Side-chain changes in a minibinder against a bacterial response regulator

The target is a response regulator from an Anaerolineae bacterium, possibly a single domain of the protein, with the sequence: MIRRILIVDDDPDILLLLTRSLTLVGPDYQLEVCQSGTEALTLGQIRPFDLVISDYSMDDLNGLQLASKLKERQPELKVILMSGNGYAGLAQKTAEAGLNGFISKPFKLAKVFETVRAVLEA

The starting design is a minibinder of 67 residues: NPRREREERLARRFVELIREGRASRSVLLAFGLTEEEVEAVQAHRGSPAADRILRAAARRLVEEALQ

In silico complex, binder last:
């Protein structure tokens, strides 16, 4: 079954790494990328996704705001947030918002693969 | 053994991914290298020793990812 995954992060090195690595471990994953929350909203209006993996710290919308807006159109959307240091309690806020996963930066790819698999297979 | 063959193919593809891209510190750490391994790989990029480090890390990553 094809799983459509959107990755939102303003760092092009992160987008490339995640896209290529997830394609290798999940041949049924179809990856799309964008560098901003506003672009991610536009894509979510055009087509549905099974999973969004989003950075929290973005200039136009933070990852929690993005998730809330995307879920207005897709209530069943799965969301994983990624965040670096300086956002104490964000993992708990992620869970309280009903989101499906949280990955701290710096991350290891093995943790990303495990989290994505667990969220999609739930 | 089909499982072992699949794992070896994936490990080779991961090494290719690192070689084709910018092997920044954050990328190498995400790949599973230790701080010492990152320093060695960046100091001796393209050397046989750096390649051995990358191949070993790729095998560990594939084993962890496919468990």
């Amino acid at each position: 079954m094809i799983r459509r995954i959107l990755i939102v992060d303003d760092d092009p090195d992160i987008l490339l790494l995640l896209t290529r690595s997830l394609t290798l471990v999940g041949p049924d994953y179809q990856l799309e990328v964008c560098q901003s929350g506003t672009e991610a909203l536009t894509l979510g209006q055009i087509r549905p996704f099974d999973l969004v993996i989003s950075d929290y710290s973005m200039d136009d919308l933070n990852g929690l705001q993005l998730a809330s807006k995307l879920k207005e159109r897709q209530p069943e959307l799965k969301v994983i947030l990624m965040s670096g240091n300086g956002y104490a309690g964000l993992a708990q806020k992620t869970a309280e918002a009903g989101l499906n996963g949280f990955i701290s930066k710096p991350f290891k790819l093995a943790k990303v693969f495990e989290t994505v698999r667990a969220v999609l297979e739930a | 053994n089909p499982r072992r063959e699949r794992e070896e193919r994936l490990a080779r593809r991961f090494v290719e991914l690192i070689r084709e891209g910018r092997a920044s510190r954050s990328v190498l750490l995400a790949f599973g290298l230790t701080e010492e391994e990152v320093e060695a790989v960046q100091a001796h990029r393209g050397s046989p020793a750096a390649d051995r480090i990358l191949r070993a890390a790729a095998r560990r990553l594939v084993e962890e990812a496919l468990q």

All structures here are computed, and the effect of each change is inferred from a model's assessment of the interface, not measured.

The first trial changes binder serine 24 to lysine, which is predicted to boost binding greatly. Ser24, in a loop, has no lasting contact with the target, whereas the longer, positively charged lysine forms a salt bridge with target Asp13. This pairing probably underlies the gain, although some hydrophobic contacts also shift. The design becomes the reference, the best so far, on which changes are made and judged.

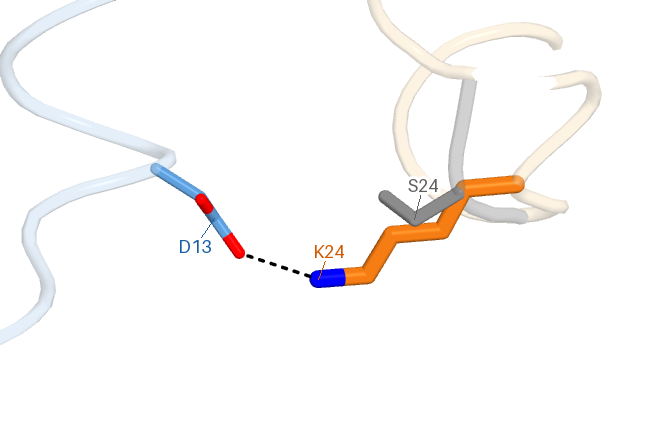
Binder serine 24 to lysine beside target Asp13, with the old side chain in gray, the new one in orange and the target in blue. These views use one predicted model apiece and draw its polar contacts as dashes; some don't hold up in repeat predictions, and the text doesn't count them.

Changing glutamate 36 to alanine leaves predicted binding about the same. Neither side chain engages the target from this site in binder helix 3, so the lost charge appears unimportant. The reference keeps Glu36.

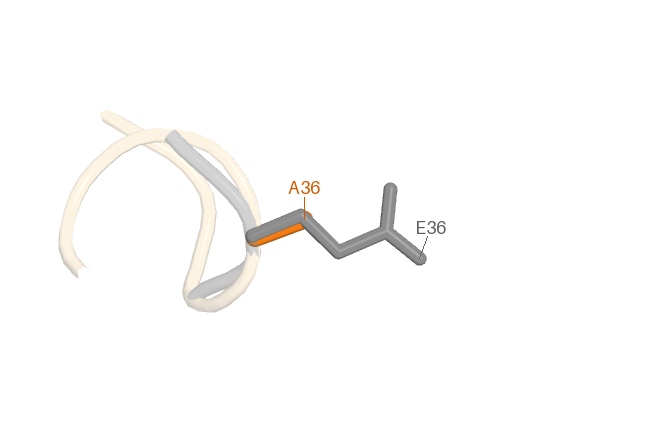
Binder glutamate 36 to alanine, with no target residue near enough to draw.

The third trial, lysine 24 to leucine, is predicted to diminish binding. Leucine still lies against target Asp13 but offers its carboxylate neither a charge nor a hydrogen bond. Binder Arg22 forms a salt bridge with Asp13 instead, apparently without making up the difference, and Lys24 stays.

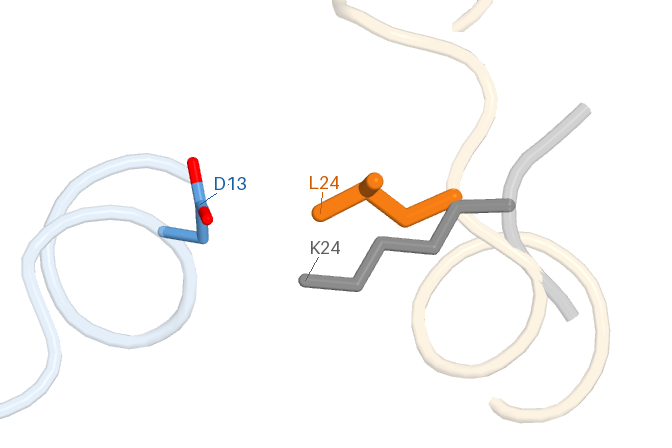
Binder lysine 24 to leucine beside target Asp13.

With alanine 40 changed to arginine, predicted binding hardly moves. This is another helix 3 position, and even the long arginine finds no consistent partner on the target. The change is not carried forward.

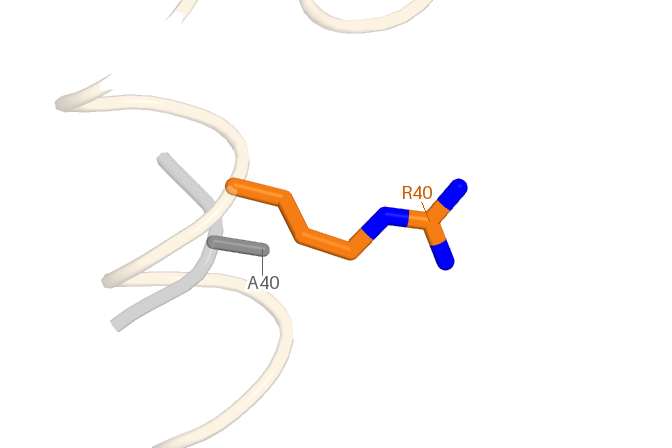
Binder alanine 40 to arginine, with no target residue within drawing range.

The fifth trial combines glutamate 20 to aspartate, phenylalanine 31 to tryptophan and leucine 61 to phenylalanine, and is predicted to diminish binding severely. In the reference, binder Glu20 pairs with target Arg20, Phe31 rests on target Leu17 and Leu109, and Leu61 meets target Leu109, Ala110 and Phe113. The variant cannot be placed reliably on the target. A shorter acid may fall short of its partner and larger rings may crowd the interface, but no single change can be blamed. All three are discarded.

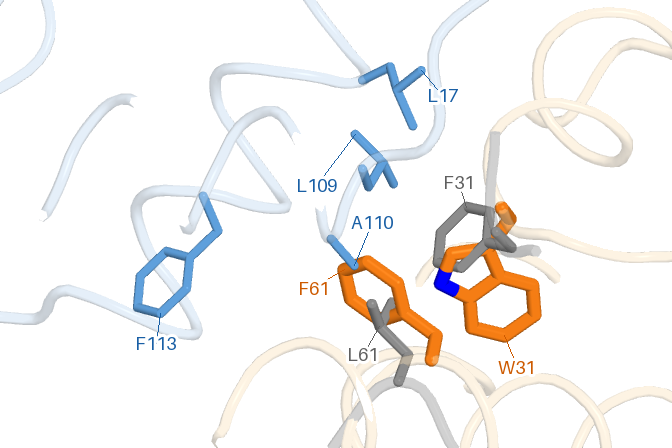
Binder leucine 61 to phenylalanine and phenylalanine 31 to tryptophan, with target Leu17, Leu109, Ala110 and Phe113.

Changing phenylalanine 14 to arginine is predicted to diminish binding greatly. From binder helix 1, the ring sits against target Leu24, Val25 and Phe113, and with arginine there the model no longer settles on a dependable arrangement of the complex. The likely cause is the cost of burying a charge in a nonpolar patch. Phe14 is retained.

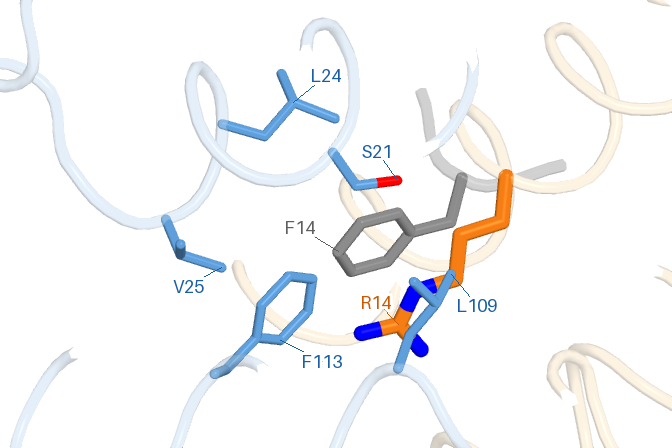
Binder phenylalanine 14 to arginine among target Ser21, Leu24, Val25, Leu109 and Phe113.

In the seventh trial, alanine 30 to glutamine is predicted to diminish binding. Ala30, in binder helix 2, touches target Phe107 and makes a hydrogen bond from backbone to backbone with target Leu109. Glutamine preserves both and also reaches target Leu17, so the contacts do not explain the loss. Possibly a long polar group is awkward where the chains approach so closely. The reference is unchanged.

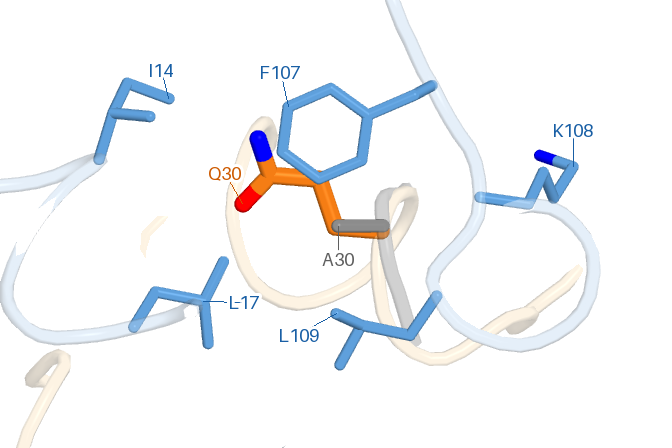
Binder alanine 30 to glutamine near target Ile14, Leu17, Phe107, Lys108 and Leu109.

Made together, glycine 21 to leucine, serine 26 to glutamate and glutamate 64 to arginine are predicted to boost binding. Where glycine had no stable contact, binder Leu21 extends the nonpolar face of helix 1 onto target Leu16 and Leu17. Position 26 stays out of the interface, and position 64, in helix 4, lies against target Ala110 before and after. The added hydrophobic contact is a plausible contributor, though the trial does not isolate it. All three changes enter the reference.

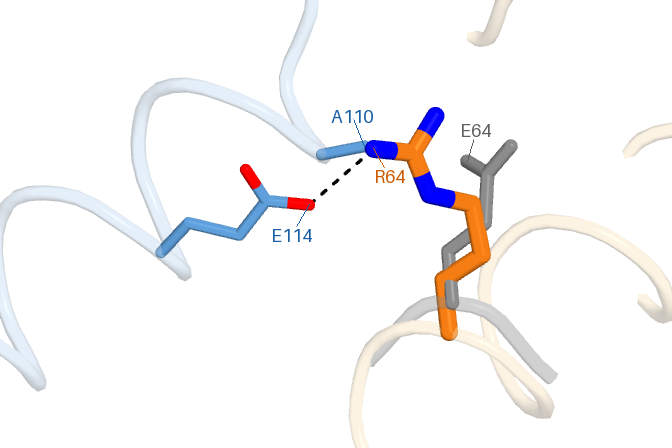
Binder glutamate 64 to arginine with target Ala110 and Glu114.

The ninth trial changes leucine 10 to isoleucine and is predicted to boost binding. Both isomers contact target Leu24 from helix 1. Farther along that helix, binder Leu17 trades target Ser21 for target Leu17, and binder Leu21 gains target Asp13. Branching nearer the backbone may therefore seat the helix differently, although the contact at position 10 itself offers no explanation. This design is the new reference.

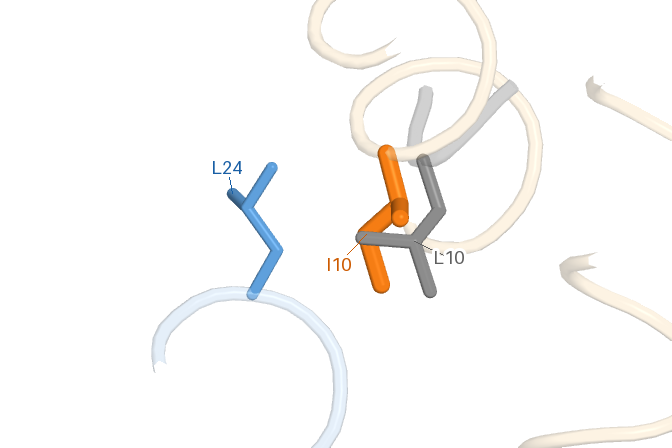
Binder leucine 10 to isoleucine beside target Leu24.

Next come leucine 29 to phenylalanine, alanine 30 to isoleucine and phenylalanine 31 to methionine, a set predicted to diminish binding. In helix 2, Phe29 lies on target Pro106 and Lys108, where leucine only grazed the latter, and Ile30 adds packing against target Leu17 and Leu109. Met31, however, gives up target Leu17, and binder Ile10 loses target Leu24. The new contacts seem not to repay those lost, and the set is dropped.

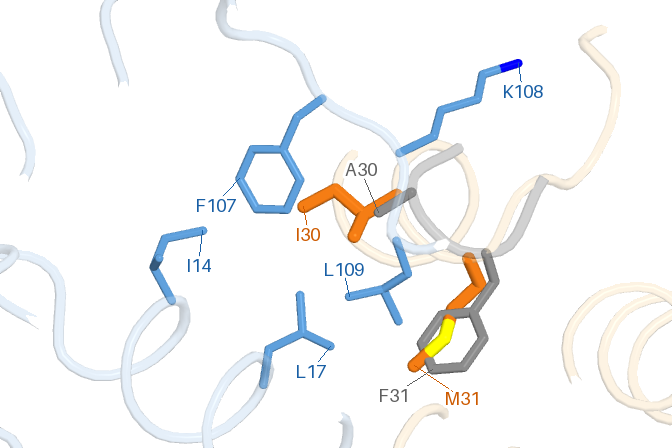
Binder alanine 30 to isoleucine and phenylalanine 31 to methionine, with target Ile14, Leu17, Phe107, Lys108 and Leu109.

The eleventh trial, glutamate 20 to arginine with leucine 29 to phenylalanine and leucine 61 to serine, is predicted to diminish binding. The salt bridge to target Arg20 gives way to a close approach of like charges. Binder Ser61 merely brushes target Phe113, abandoning most of the patch that leucine covered. Either effect could outweigh the contacts Phe29 makes with target Pro106, Phe107 and Lys108. The reference stands.

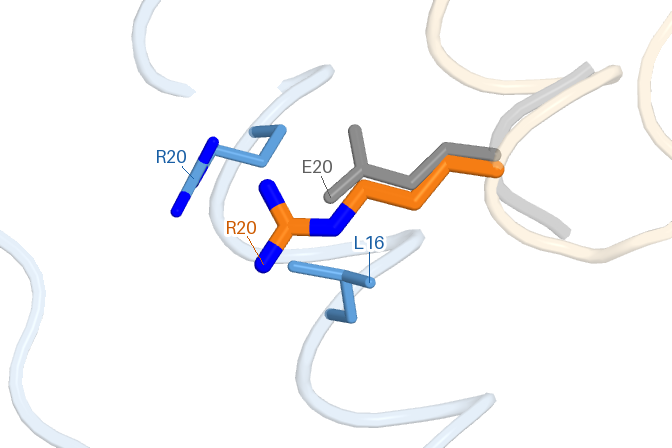
Binder glutamate 20 to arginine with target Leu16 and Arg20.

Changing leucine 17 to isoleucine, leucine 29 to glutamate and leucine 66 to methionine has little predicted effect on binding. Binder Ile17 keeps target Arg20 but lets go of target Leu16 and Leu17, and binder Ile10 loses target Leu24. Meanwhile Glu29 gains a backbone hydrogen bond with target Lys108, and Met66 meets target Val25 as leucine did. The changes may each be tolerated or may cancel out, and none is adopted.

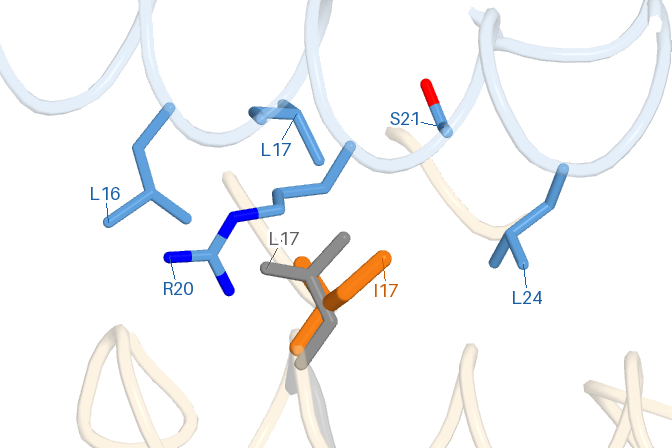
Binder leucine 17 to isoleucine among target Leu16, Leu17, Arg20, Ser21 and Leu24.

The combination of leucine 21 to phenylalanine, lysine 24 to leucine and alanine 30 to glutamine is predicted to diminish binding sharply. Binder positions 21 and 30 keep their partners, but the salt bridge from position 24 to target Asp13 disappears. The changes at 24 and 30 were each unfavorable in an earlier reference, so their costs may accumulate, while the share of Phe21 is unknown. The variant is set aside.

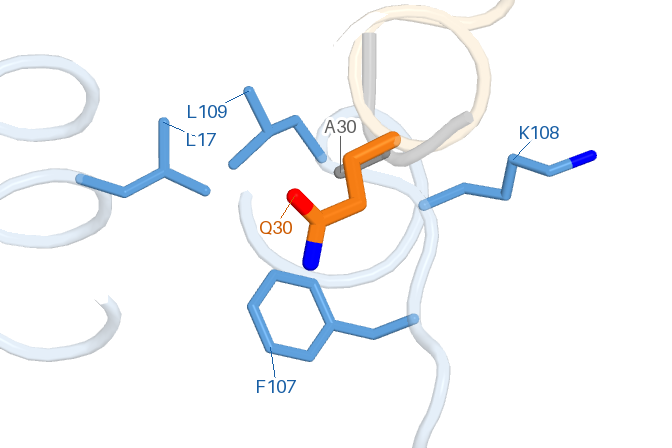
Binder alanine 30 to glutamine with target Leu17, Phe107, Lys108 and Leu109.

In the fourteenth trial, lysine 24 to glutamine leaves predicted binding essentially level. A hydrogen bond to target Asp13 replaces the salt bridge. This suggests that a full charge is dispensable if the side chain is polar and, unlike the original serine, long enough to reach the carboxylate. Lys24 remains in the reference.

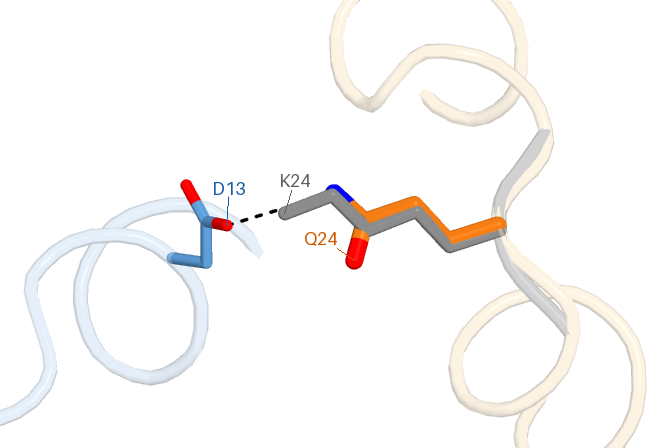
Binder lysine 24 to glutamine beside target Asp13.

Changing lysine 24 to isoleucine is predicted to diminish binding. Isoleucine maintains no contact with the target, so the link to target Asp13 is lost, and binder Ile10 also parts from target Leu24. As with leucine here, a hydrocarbon side chain seems a poor substitute for a hydrogen bond donor. The change is not kept.

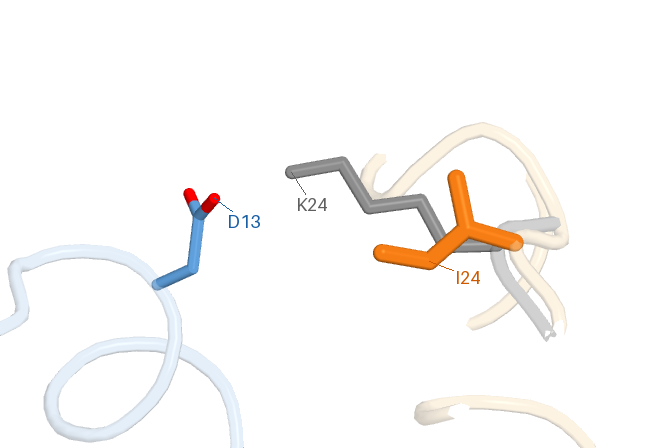
Binder lysine 24 to isoleucine, shown with target Asp13.

On its own, phenylalanine 31 to methionine is predicted to diminish binding greatly. The ring spans target Leu17 and Leu109, whereas the slimmer, flexible methionine scarcely reaches Leu109. Binder Leu17 and Leu21 also lose target Leu17 and Asp13, respectively, suggesting that the ring helps position its neighbors. The loss exceeds that of the tenth trial, where the changes at 29 and 30 may have partly compensated. Phe31 stays.

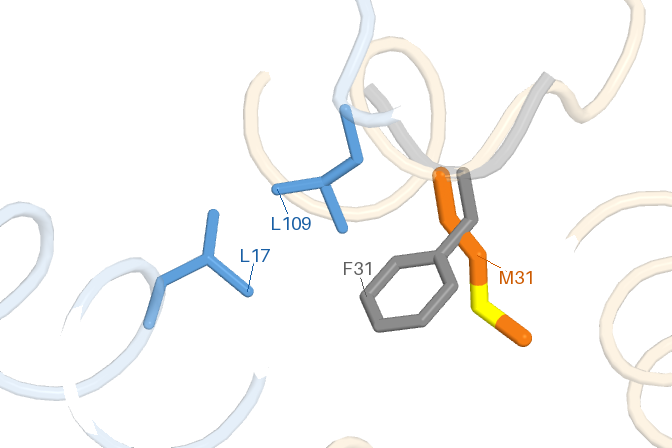
Binder phenylalanine 31 to methionine with target Leu17 and Leu109.

The seventeenth trial joins leucine 17 to phenylalanine, alanine 65 to valine and leucine 66 to tyrosine in one variant, and is predicted to diminish binding steeply. Binder Phe17 and Val65 retain the contacts of their predecessors, but Tyr66 only skims target Leu24 and Val25, where leucine sat against Val25. Binder Ile10 loses target Leu24, and binder Leu21 loses target Asp13 and Leu17. All three replacements are larger, and together they may hold the surfaces apart. None is carried forward.

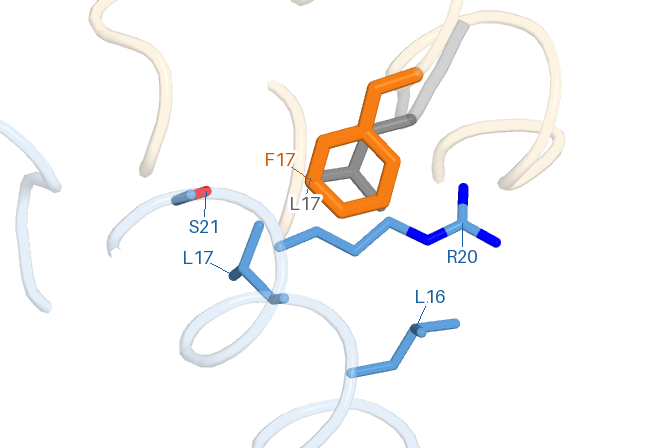
Binder leucine 17 to phenylalanine among target Leu16, Leu17, Arg20 and Ser21.

Changing leucine 21 to tryptophan is predicted to diminish binding by a wide margin. Tryptophan touches target Asp13, Leu16 and Leu17 just as leucine does, but binder Ile10 separates from target Leu24 and binder Leu17 from target Leu17. The bulky indole may displace helix 1, so that its cost appears elsewhere along the helix. The reference keeps Leu21.

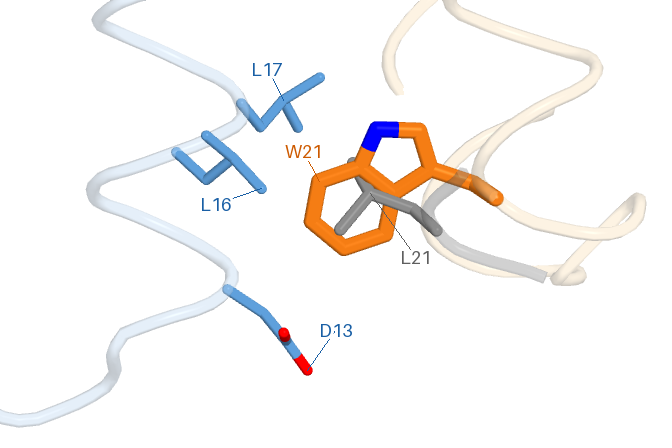
Binder leucine 21 to tryptophan with target Asp13, Leu16 and Leu17.

The best design overall is that of the ninth trial, which is predicted to bind far better than the start. It carries leucine 10 to isoleucine, glycine 21 to leucine, serine 24 to lysine, serine 26 to glutamate and glutamate 64 to arginine.

Its sequence is: NPRREREERIARRFVELIRELRAKREVLLAFGLTEEEVEAVQAHRGSPAADRILRAAARRLVERALQ

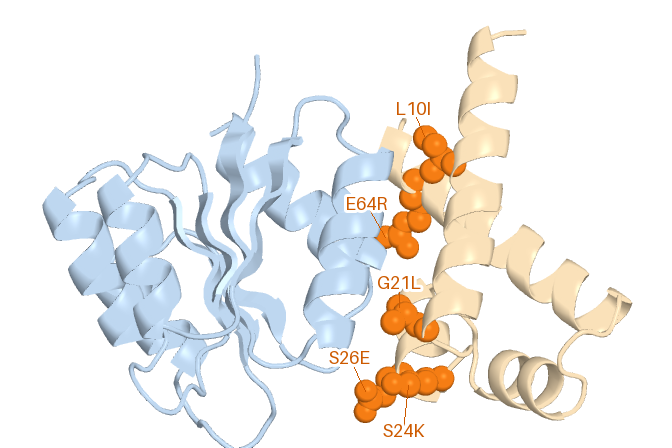
The whole final complex, with the target in pale blue, the binder in pale orange and the side chains that differ from the start as orange spheres.

Against this target, the predictions favor a closely fitted hydrophobic face. In binder helix 1, this means isoleucine at 10 against target Leu24, phenylalanine at 14 against target Leu24, Val25 and Phe113, and medium aliphatic side chains at 17 and 21 against target Leu16 and Leu17. In helix 2, they favor a small alanine at 30, whose backbone bonds to target Leu109, and phenylalanine at 31 across target Leu17 and Leu109. Binder Leu61, Ala65 and Leu66 complete the face around target Val25 and Phe113, although these were varied only in combinations.

The favored design also gives the target's charges polar partners. The evidence is clearest at binder position 24, where lysine or glutamine engages target Asp13. Binder Glu20 pairs with target Arg20 and binder Arg64 with target Glu114, though neither was tested alone. The changes tried in helix 3 make little difference. The predictions argue against arginine at 14, tryptophan at 21, nonpolar residues at 24, glutamine at 30 and methionine at 31, and more tentatively against placing a positive charge beside target Arg20 or enlarging several interface side chains at once.